Researcher: The target is FN3con.

Target sequence: MHHHHHHLVPRGSPSPPGNLRVTDVTSTSVTLSWEPPPGPITGYRVEYREAGGEWKEVTVPGSETSYTVTGLKPGTEYEFRVRAVNGAGEGPPSSVSVTT

Starting nanobody, numbered sequentially along the chain: QVQLQESGGGLEQPGGSLRLSCATSGVIFSLLAMGWYRQAPGKQRELVATFGRDPSPTYADFVEGRFTISRDNAKNTVYLQMNGLRPEDTAVYYCHAAQDIPRLRVTVTYWGQGTQVTVSS

This is the structural model for those sequences.
């Protein structure tokens, strides 16, 4: 696409969320918590997969610093990633894995 | 934030050597059980070497004394010295860390992004 409408000068992608951690686990869910990186954050992308599987994603409002991923298989290792999103785009993730 | 950064992979000849490094940050290093896994194309990820919680390391049988895991606590770094490399050692090598969370009765794990080791045939 040649044409761009209102084009803001990028200020740089956000840093990864700080202190990404698991704060609760059940057989079918995992609760993640994190700290916002510096600067204004418009949202977060929470990505997850079974080991070796396809990534799934959820968008979380920038006002939130926690999210519970549900519908997981019991006794299964999942990898979780959280990326911050600002006006310039999304940043690199913070990651953690756990077995339900 | 816990981060694991691998380095030291590359292309090598059979019989050659490589030293892999895994720098850690964002966590008290002594709380981590550290290890190395590898994954060749089309195969499952497999353990290569681990410290676990015991100071004595454990190696997979296929290592056959050729690899040595070590750690430098002052640098928060774990190494894998790979000697006597063979074409079948070709794989992506992943640093792995495990941390027990007693309140939740779970172990959380962290994986590095991996470093490619290629041994020519």
């Amino acid at each position: 696409m040649h044409h761009h409408h209102h084009h803001l000068v990028p200020r740089g992608s956000p840093s990864p969320p700080g202190n990404l951690r698991v704060t609760d686990v059940t057989s079918t869910s995992v609760t993640l918590s994190w700290e916002p990186p510096p600067g204004p954050i418009t949202g977060y992308r929470v990505e997850y997969r079974e080991a070796g599987g396809e990534w799934k994603e959820v968008t979380v409002p920038g006002s939130e610093t926690s999210y519970t991923v549900t519908g997981l298989k019991p006794g299964t290792e999942y990898e979780f990633r959280v990326r911050a999103v600002n006006g310039a785009g999304e940043g690199p993730p913070s990651s953690v894995s756990v077995t339900t | 934030q816990v981060q694991l950064q691998e380095s030291g992979g590359g292309l090598e000849q059979p019989g050659g050597s490589l030293r892999l490094s895994c720098a850690t940050s964002g966590v008290i290093f002594s709380l981590l059980a550290m290890g190395w896994y590898r994954q060749a194309p089309g195969k499952q990820r497999e353990l290569v070497a681990t410290f676990g919680r015991d100071p004595s390391p454990t190696y997979a049988d296929f290592v056959e004394g050729r690899f040595t895991i070590s750690r430098d606590n002052a640098k928060n770094t774990v190494y894998l010295q790979m000697n006597g490399l063979r074409p079948e050692d070709t794989a992506v090598y992943y640093c792995h860390a495990a941390q027990d969370i007693p309140r939740l009765r779970v172990t959380v794990t962290y994986w590095g992004q991996g470093t490619q080791v290629t041994v020519s045939s």

Modeller: Every structure and every effect on binding here is a computed prediction, not a measurement.

Researcher: What happens with R103L, L104I and V108E together in the binder's CDR3?

Modeller: This variant is a far poorer predicted binder, with no reliable placement on the target. In the starting design, Arg103 hydrogen-bonds to the backbone of target Thr23, Leu104 lies against target Val22, Thr23 and Asp24, and Val108 nestles among target Val22, Val96 and Val98. Putting a charged glutamate among valines is plausibly costly, but no change is isolated here. The starting sequence remains the working design.

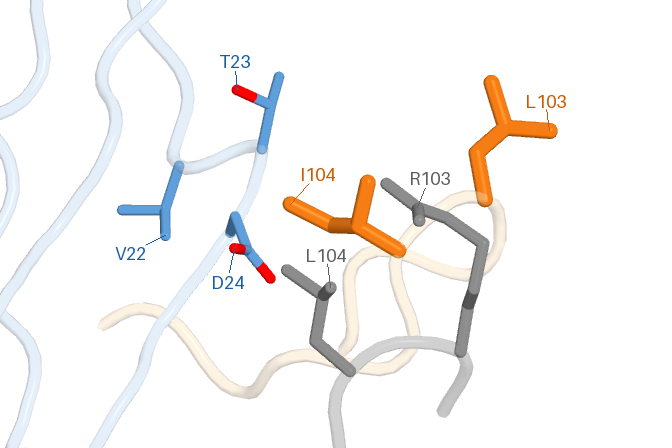
L104I and R103L, overlaid on the earlier pose near target Val22, Thr23 and Asp24, with old side chains gray, new ones orange and target residues blue. Each close-up shows one of several predicted models, with close polar atoms joined by dashes; the text counts only contacts that most of the models share.

Researcher: And V106L alone, also in CDR3?

Modeller: It is predicted to be very damaging. Binder Val106 rests against target Val25 and Val98, whereas the leucine variant finds no convincing pose. Both side chains are hydrophobic, so the difficulty is probably leucine's extra length or different branching.

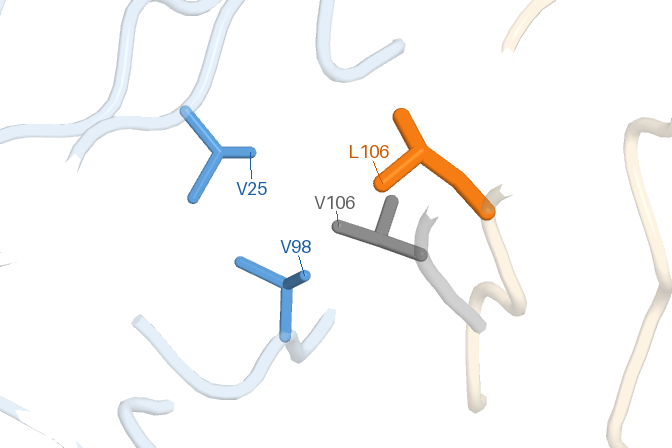
V106L, overlaid on the earlier pose beside target Val25 and Val98.

Researcher: What about T109N, further along that loop?

Modeller: The calculation strongly disfavors it. Binder Thr109 makes a backbone-to-backbone hydrogen bond with target Ser97, as paired strands do, and with asparagine the complex becomes uncertain. Asparagine has the same backbone atoms but is less inclined to form a strand, which may undermine the pairing.

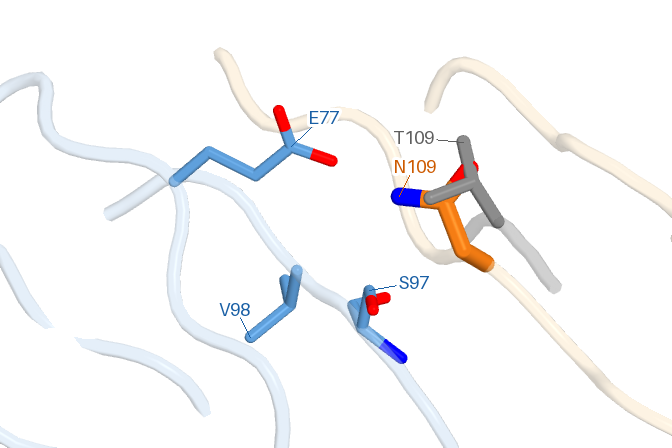
T109N with target Glu77, Ser97 and Val98.

Researcher: How does L104P fare?

Modeller: It is predicted to impair binding severely. Leucine's contact with target Val22, Thr23 and Asp24 gives way to no dependable pose. Proline reaches less far and constrains the backbone, and either could spoil the fit.

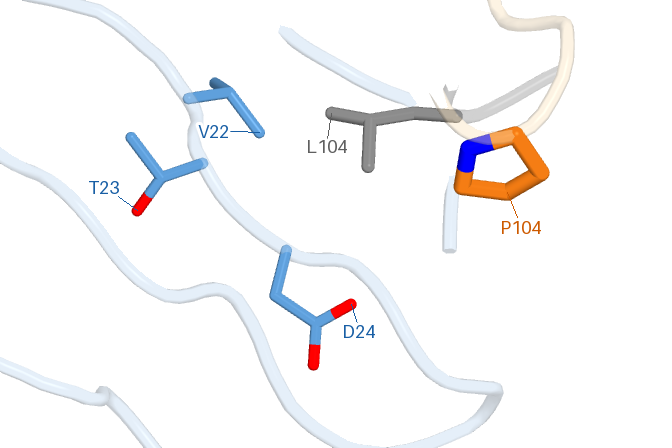
L104P, overlaid on the earlier pose by target Val22, Thr23 and Asp24.

Researcher: What does Y110F do, at the end of CDR3?

Modeller: It is predicted to be harmless, though no improvement, so the working design keeps tyrosine. Either ring sits against target Val96, which suggests that the hydroxyl contributes little.

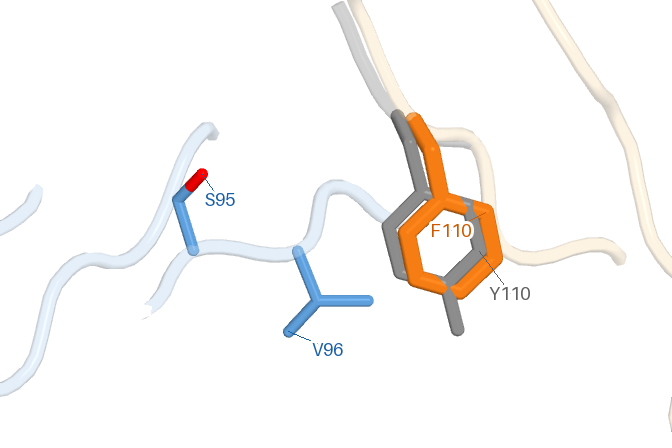
Y110F beside target Ser95 and Val96.

Researcher: Suppose the binder takes L104Y.

Modeller: That makes a much poorer predicted binder, which cannot be placed with confidence. The rigid aromatic ring may be too bulky for the spot that leucine fills against target Val22, Thr23 and Asp24.

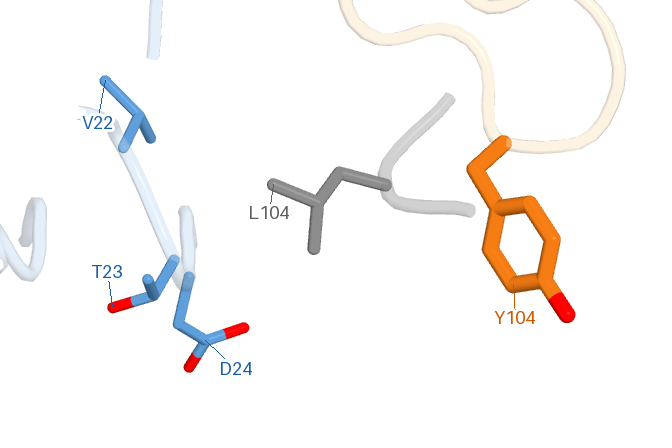
L104Y, overlaid on the earlier pose near target Val22, Thr23 and Asp24.

Researcher: And T107N, in CDR3?

Modeller: It is predicted to be very harmful. Binder Thr107 only grazes target Ser97 and Val98, so lost contacts hardly explain why the variant has no reliable pose. Threonine branches at its beta carbon, which favors an extended backbone, and that may help align its neighbors Val106 and Val108.

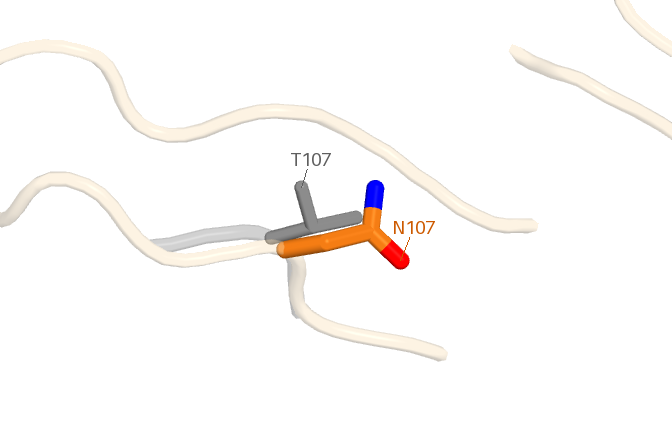
T107N, with no target residue near enough to be drawn.

Researcher: What is the call on Y110D?

Modeller: It is strongly disfavored by the calculation. The ring covering target Val96 is gone, and no credible complex emerges. Since phenylalanine is tolerated here, the likely problem is trading a hydrophobic surface for a small, charged group.

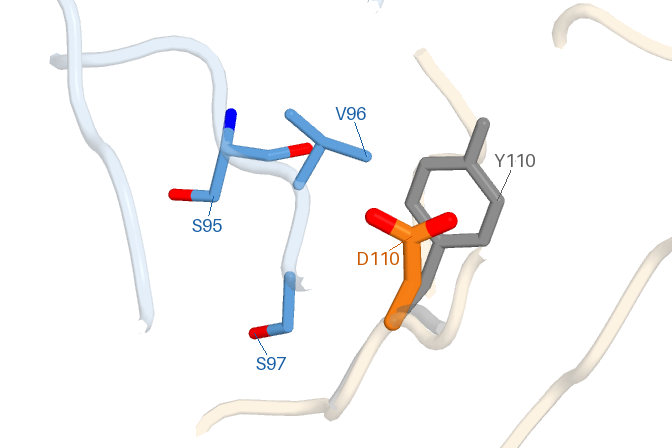
Y110D, overlaid on the earlier pose by target Ser95, Val96 and Ser97.

Researcher: How about D100Y, earlier in CDR3?

Modeller: It is predicted to improve binding and joins the working design. Neither aspartate nor tyrosine touches the target steadily, but the binder's framework contacts change. Arg45 gains a salt bridge with target Glu79, and Trp111 settles against target Ser95 and Val96, while Gln1 loses its hydrogen bond to the backbone of target Leu20. The effect seems indirect, perhaps through the loop's shape.

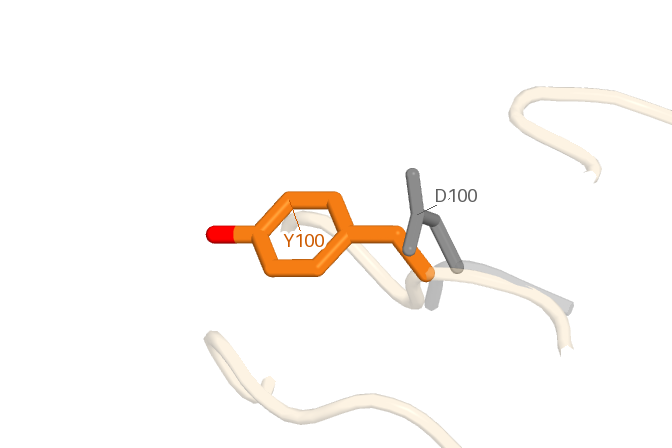
D100Y, with no target residue within drawing range.

Researcher: What comes of combining L104G, V106L and T107N?

Modeller: The combination is predicted to be very damaging, and the pose becomes unreliable. Glycine removes the side chain that meets target Val22, Thr23 and Asp24. However, the other two changes are each strongly disfavored alone, so glycine's share is unknown.

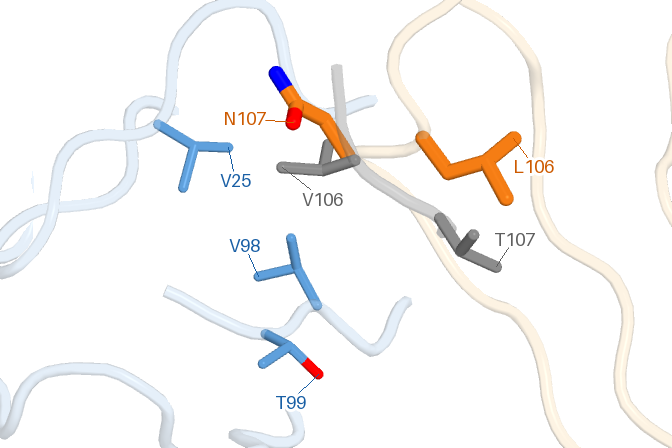
T107N and V106L with target Val25, Val98 and Thr99.

Researcher: And L104I, T107I and Y110F together?

Modeller: They are predicted to be tolerated, without a gain, so none is kept. Binder Ile104 still meets target Val22 and Thr23 but no longer Asp24, Ile107 brushes target Val98 and Thr99, and Phe110 stays on target Val96.

The pose shifts. Binder Thr109 gains a hydrogen bond to target Glu77, while Arg45 loses its salt bridge, Val108 leaves target Val96 and Trp111 leaves target Ser95. The changes may be acceptable because they preserve an aliphatic side chain at 104, beta branching at 107 and a ring at 110.

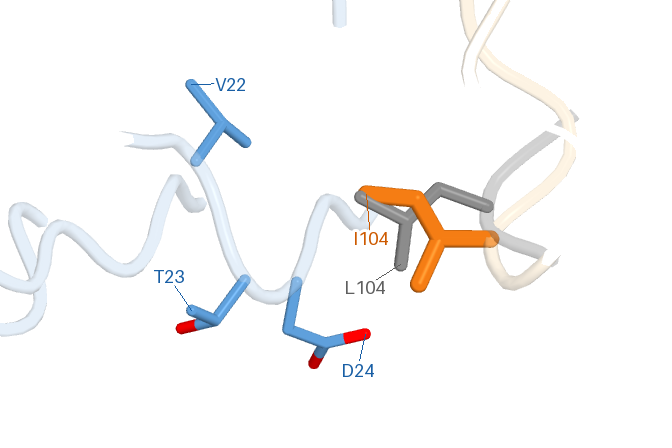
L104I beside target Val22, Thr23 and Asp24.

Researcher: What about F29S, in the binder's CDR1?

Modeller: This variant is a better predicted binder and becomes the working design. The change replaces a large hydrophobic ring with a small polar group, but neither has a lasting contact with the target, so the contacts leave the gain unexplained.

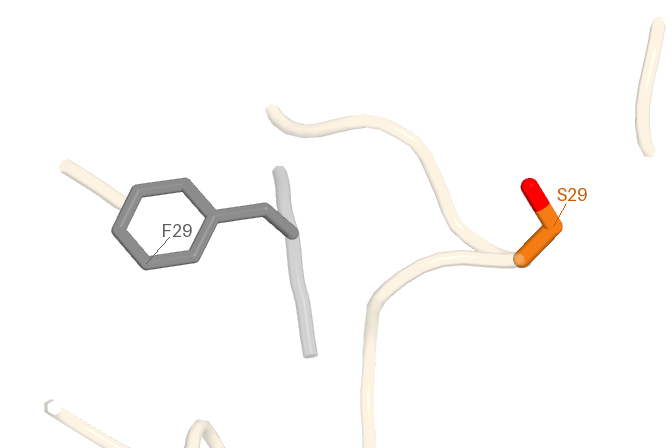
F29S, with the old binder overlaid on the new pose and no target residue close enough to show.

Researcher: How does V106M turn out?

Modeller: It is predicted to impair binding greatly. Methionine keeps valine's contacts with target Val25 and Val98 and also reaches Thr99, so touching more of the target is no guarantee of a better fit. Together with the leucine result, this suggests that the position needs a short, beta-branched side chain.

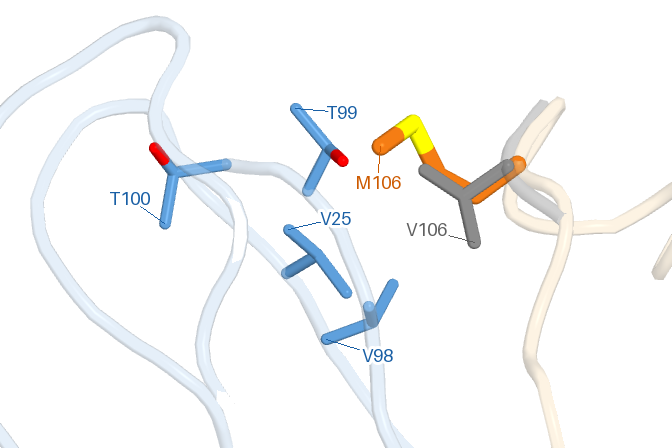
V106M with target Val25, Val98, Thr99 and Thr100.

Researcher: What if CDR3 takes R105G, T107K and T109K?

Modeller: The set is predicted to be harmful and is not kept. Binder Lys109 retains the backbone bond to target Ser97, lies against that residue and adds a salt bridge with target Glu77. Binder Arg45 also moves clear of the like-charged target Arg49. Position 105 has no steady contact before or after, and 107 remains marginal, so the contacts do not account for the loss. A flexible glycine or the loss of branching at 107 might loosen the loop.

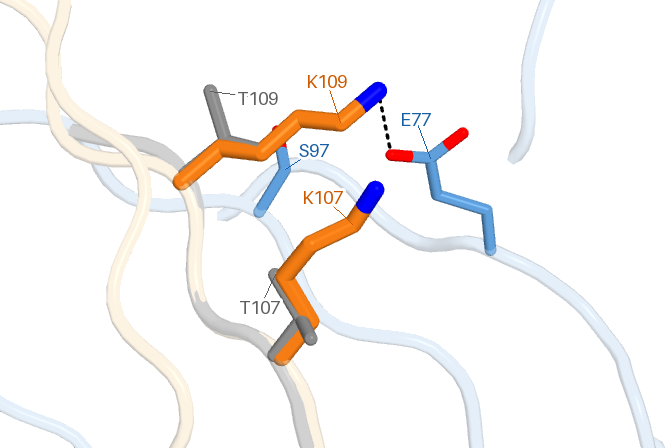
T109K and T107K near target Glu77 and Ser97.

Researcher: And V106L, V108F and T109I as a group?

Modeller: The calculation disfavors them heavily and gives no trustworthy pose. Phenylalanine may crowd the space that binder Val108 occupies among target Val22, Val96 and Val98. Yet V106L is very damaging alone, so neither that change at 108 nor isoleucine at the strand-pairing position 109 can be judged separately.

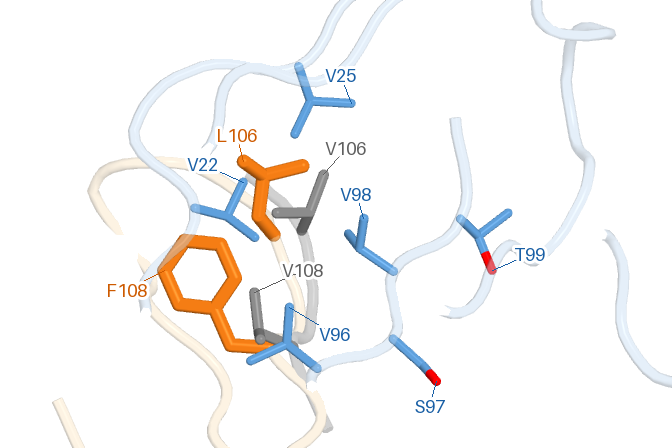
V108F and V106L, overlaid on the earlier pose among target Val22, Val25, Val96, Ser97, Val98 and Thr99.

Researcher: What does L104Q do?

Modeller: It yields a far poorer predicted binder. Glutamine makes a hydrogen bond to the backbone of target Val25 but gives up leucine's packing against Val22, Thr23 and Asp24. A polar bond apparently cannot replace that nonpolar fit.

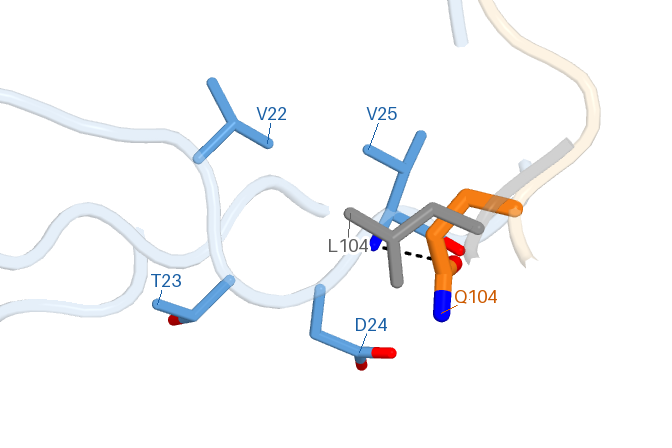
L104Q with target Val22, Thr23, Asp24 and Val25.

Researcher: And T109K by itself?

Modeller: It is predicted to be neutral, so threonine stays. Lysine preserves the backbone bond to target Ser97, leans on that residue and forms the salt bridge with target Glu77, without a net benefit. Lysine suits a strand better than asparagine does, which could explain their different outcomes. The result also points to R105G, T107K or the combination as the source of the earlier loss.

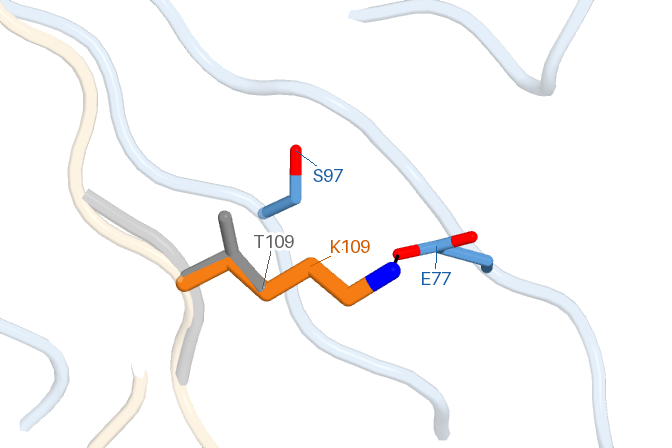
T109K beside target Glu77 and Ser97.

Researcher: What about M34V in CDR1, P55G in CDR2 and A98D in CDR3?

Modeller: Together they are predicted to be advantageous, and all three enter the working design. None of these positions contacts the target consistently, before or after. Elsewhere, binder Gln44 comes to rest on target Gly52, and binder Arg45 is no longer close to target Arg49. Less repulsion may help, although the same relief appears in the disfavored variant containing R105G. No single change can be credited.

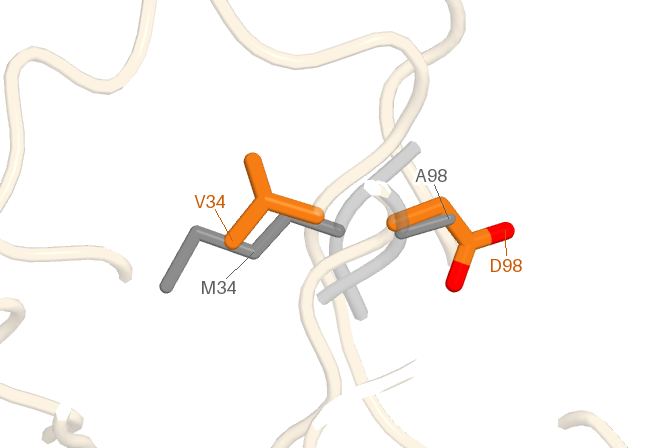
M34V and A98D, with no target residue near enough to appear.

Researcher: How do R103Q, T109I and Y110W fare together?

Modeller: They are predicted to impair binding and are left out. Binder Gln103 loses arginine's hydrogen bond to the backbone of target Thr23. Ile109 keeps the backbone bond to target Ser97 and adds side-chain contact there, while Trp110 spans target Leu20 as well as Val96. Binder Arg45 is again close to target Arg49. The lost bond and renewed repulsion may outweigh the extra packing, but their roles cannot be separated.

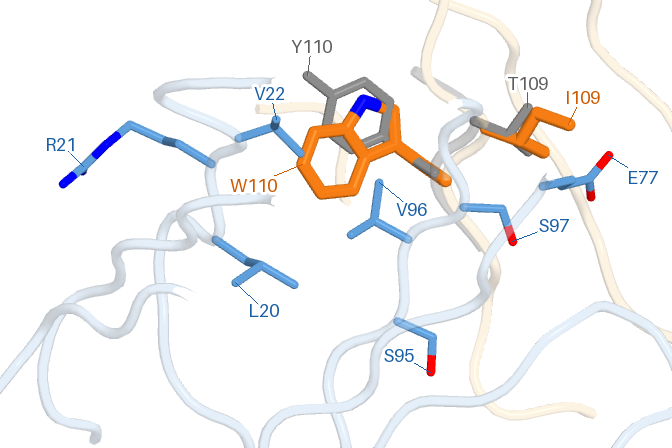
Y110W and T109I with target Leu20, Arg21, Val22, Glu77, Ser95, Val96 and Ser97.

Researcher: Which design comes out best overall?

Modeller: The one carrying F29S, M34V, P55G, A98D and D100Y. It is a far better predicted binder than the start, and its interface is modelled with confidence.

Its sequence: QVQLQESGGGLEQPGGSLRLSCATSGVISSLLAVGWYRQAPGKQRELVATFGRDGSPTYADFVEGRFTISRDNAKNTVYLQMNGLRPEDTAVYYCHADQYIPRLRVTVTYWGQGTQVTVSS

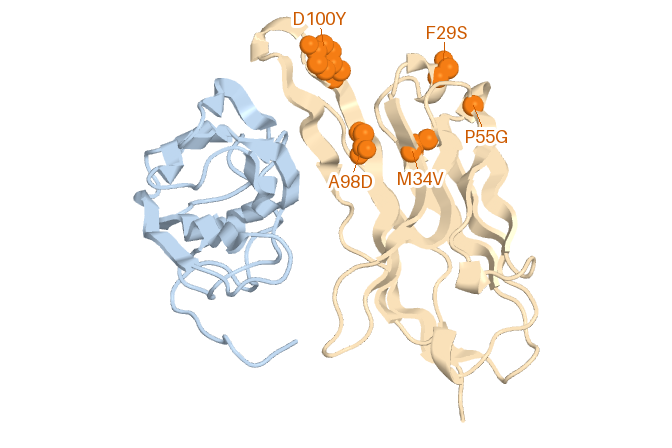
The whole final complex, with the target pale blue, the binder pale orange and side chains that differ from the start as orange spheres.

Researcher: What does this target want from a binder?

Modeller: The predictions favor an extended CDR3 that pairs with the target strand around Ser97 and covers the nearby valines. Binder position 104 suits leucine, or perhaps isoleucine, against target Val22 and Thr23. Position 106 suits valine against target Val25 and Val98. Val108 sits among target Val22, Val96 and Val98 and looks worth keeping, though it is only changed in combinations. Position 110 suits tyrosine or phenylalanine over target Val96. Strand-friendly residues seem preferred in between: threonine or possibly isoleucine at 107, and threonine or lysine at 109.

Around this core, binder Arg103 bonds to the backbone of target Thr23. In the framework, Trp111 pairs with the backbone of target Ser95, lies against Ser95 and Val96, and hydrogen-bonds to Ser97. Binder Arg45 forms a salt bridge with target Glu79, Gln44 rests on target Gly52, and Gln113 bonds to the backbone of target Pro93.

The predictions argue against proline, tyrosine or glutamine at 104, longer side chains at 106, asparagine at 107 or 109, and aspartate at 110. They favor preserving the hydrophobic core and its backbone pairing while varying loop positions without steady target contact, which is where every retained change lies.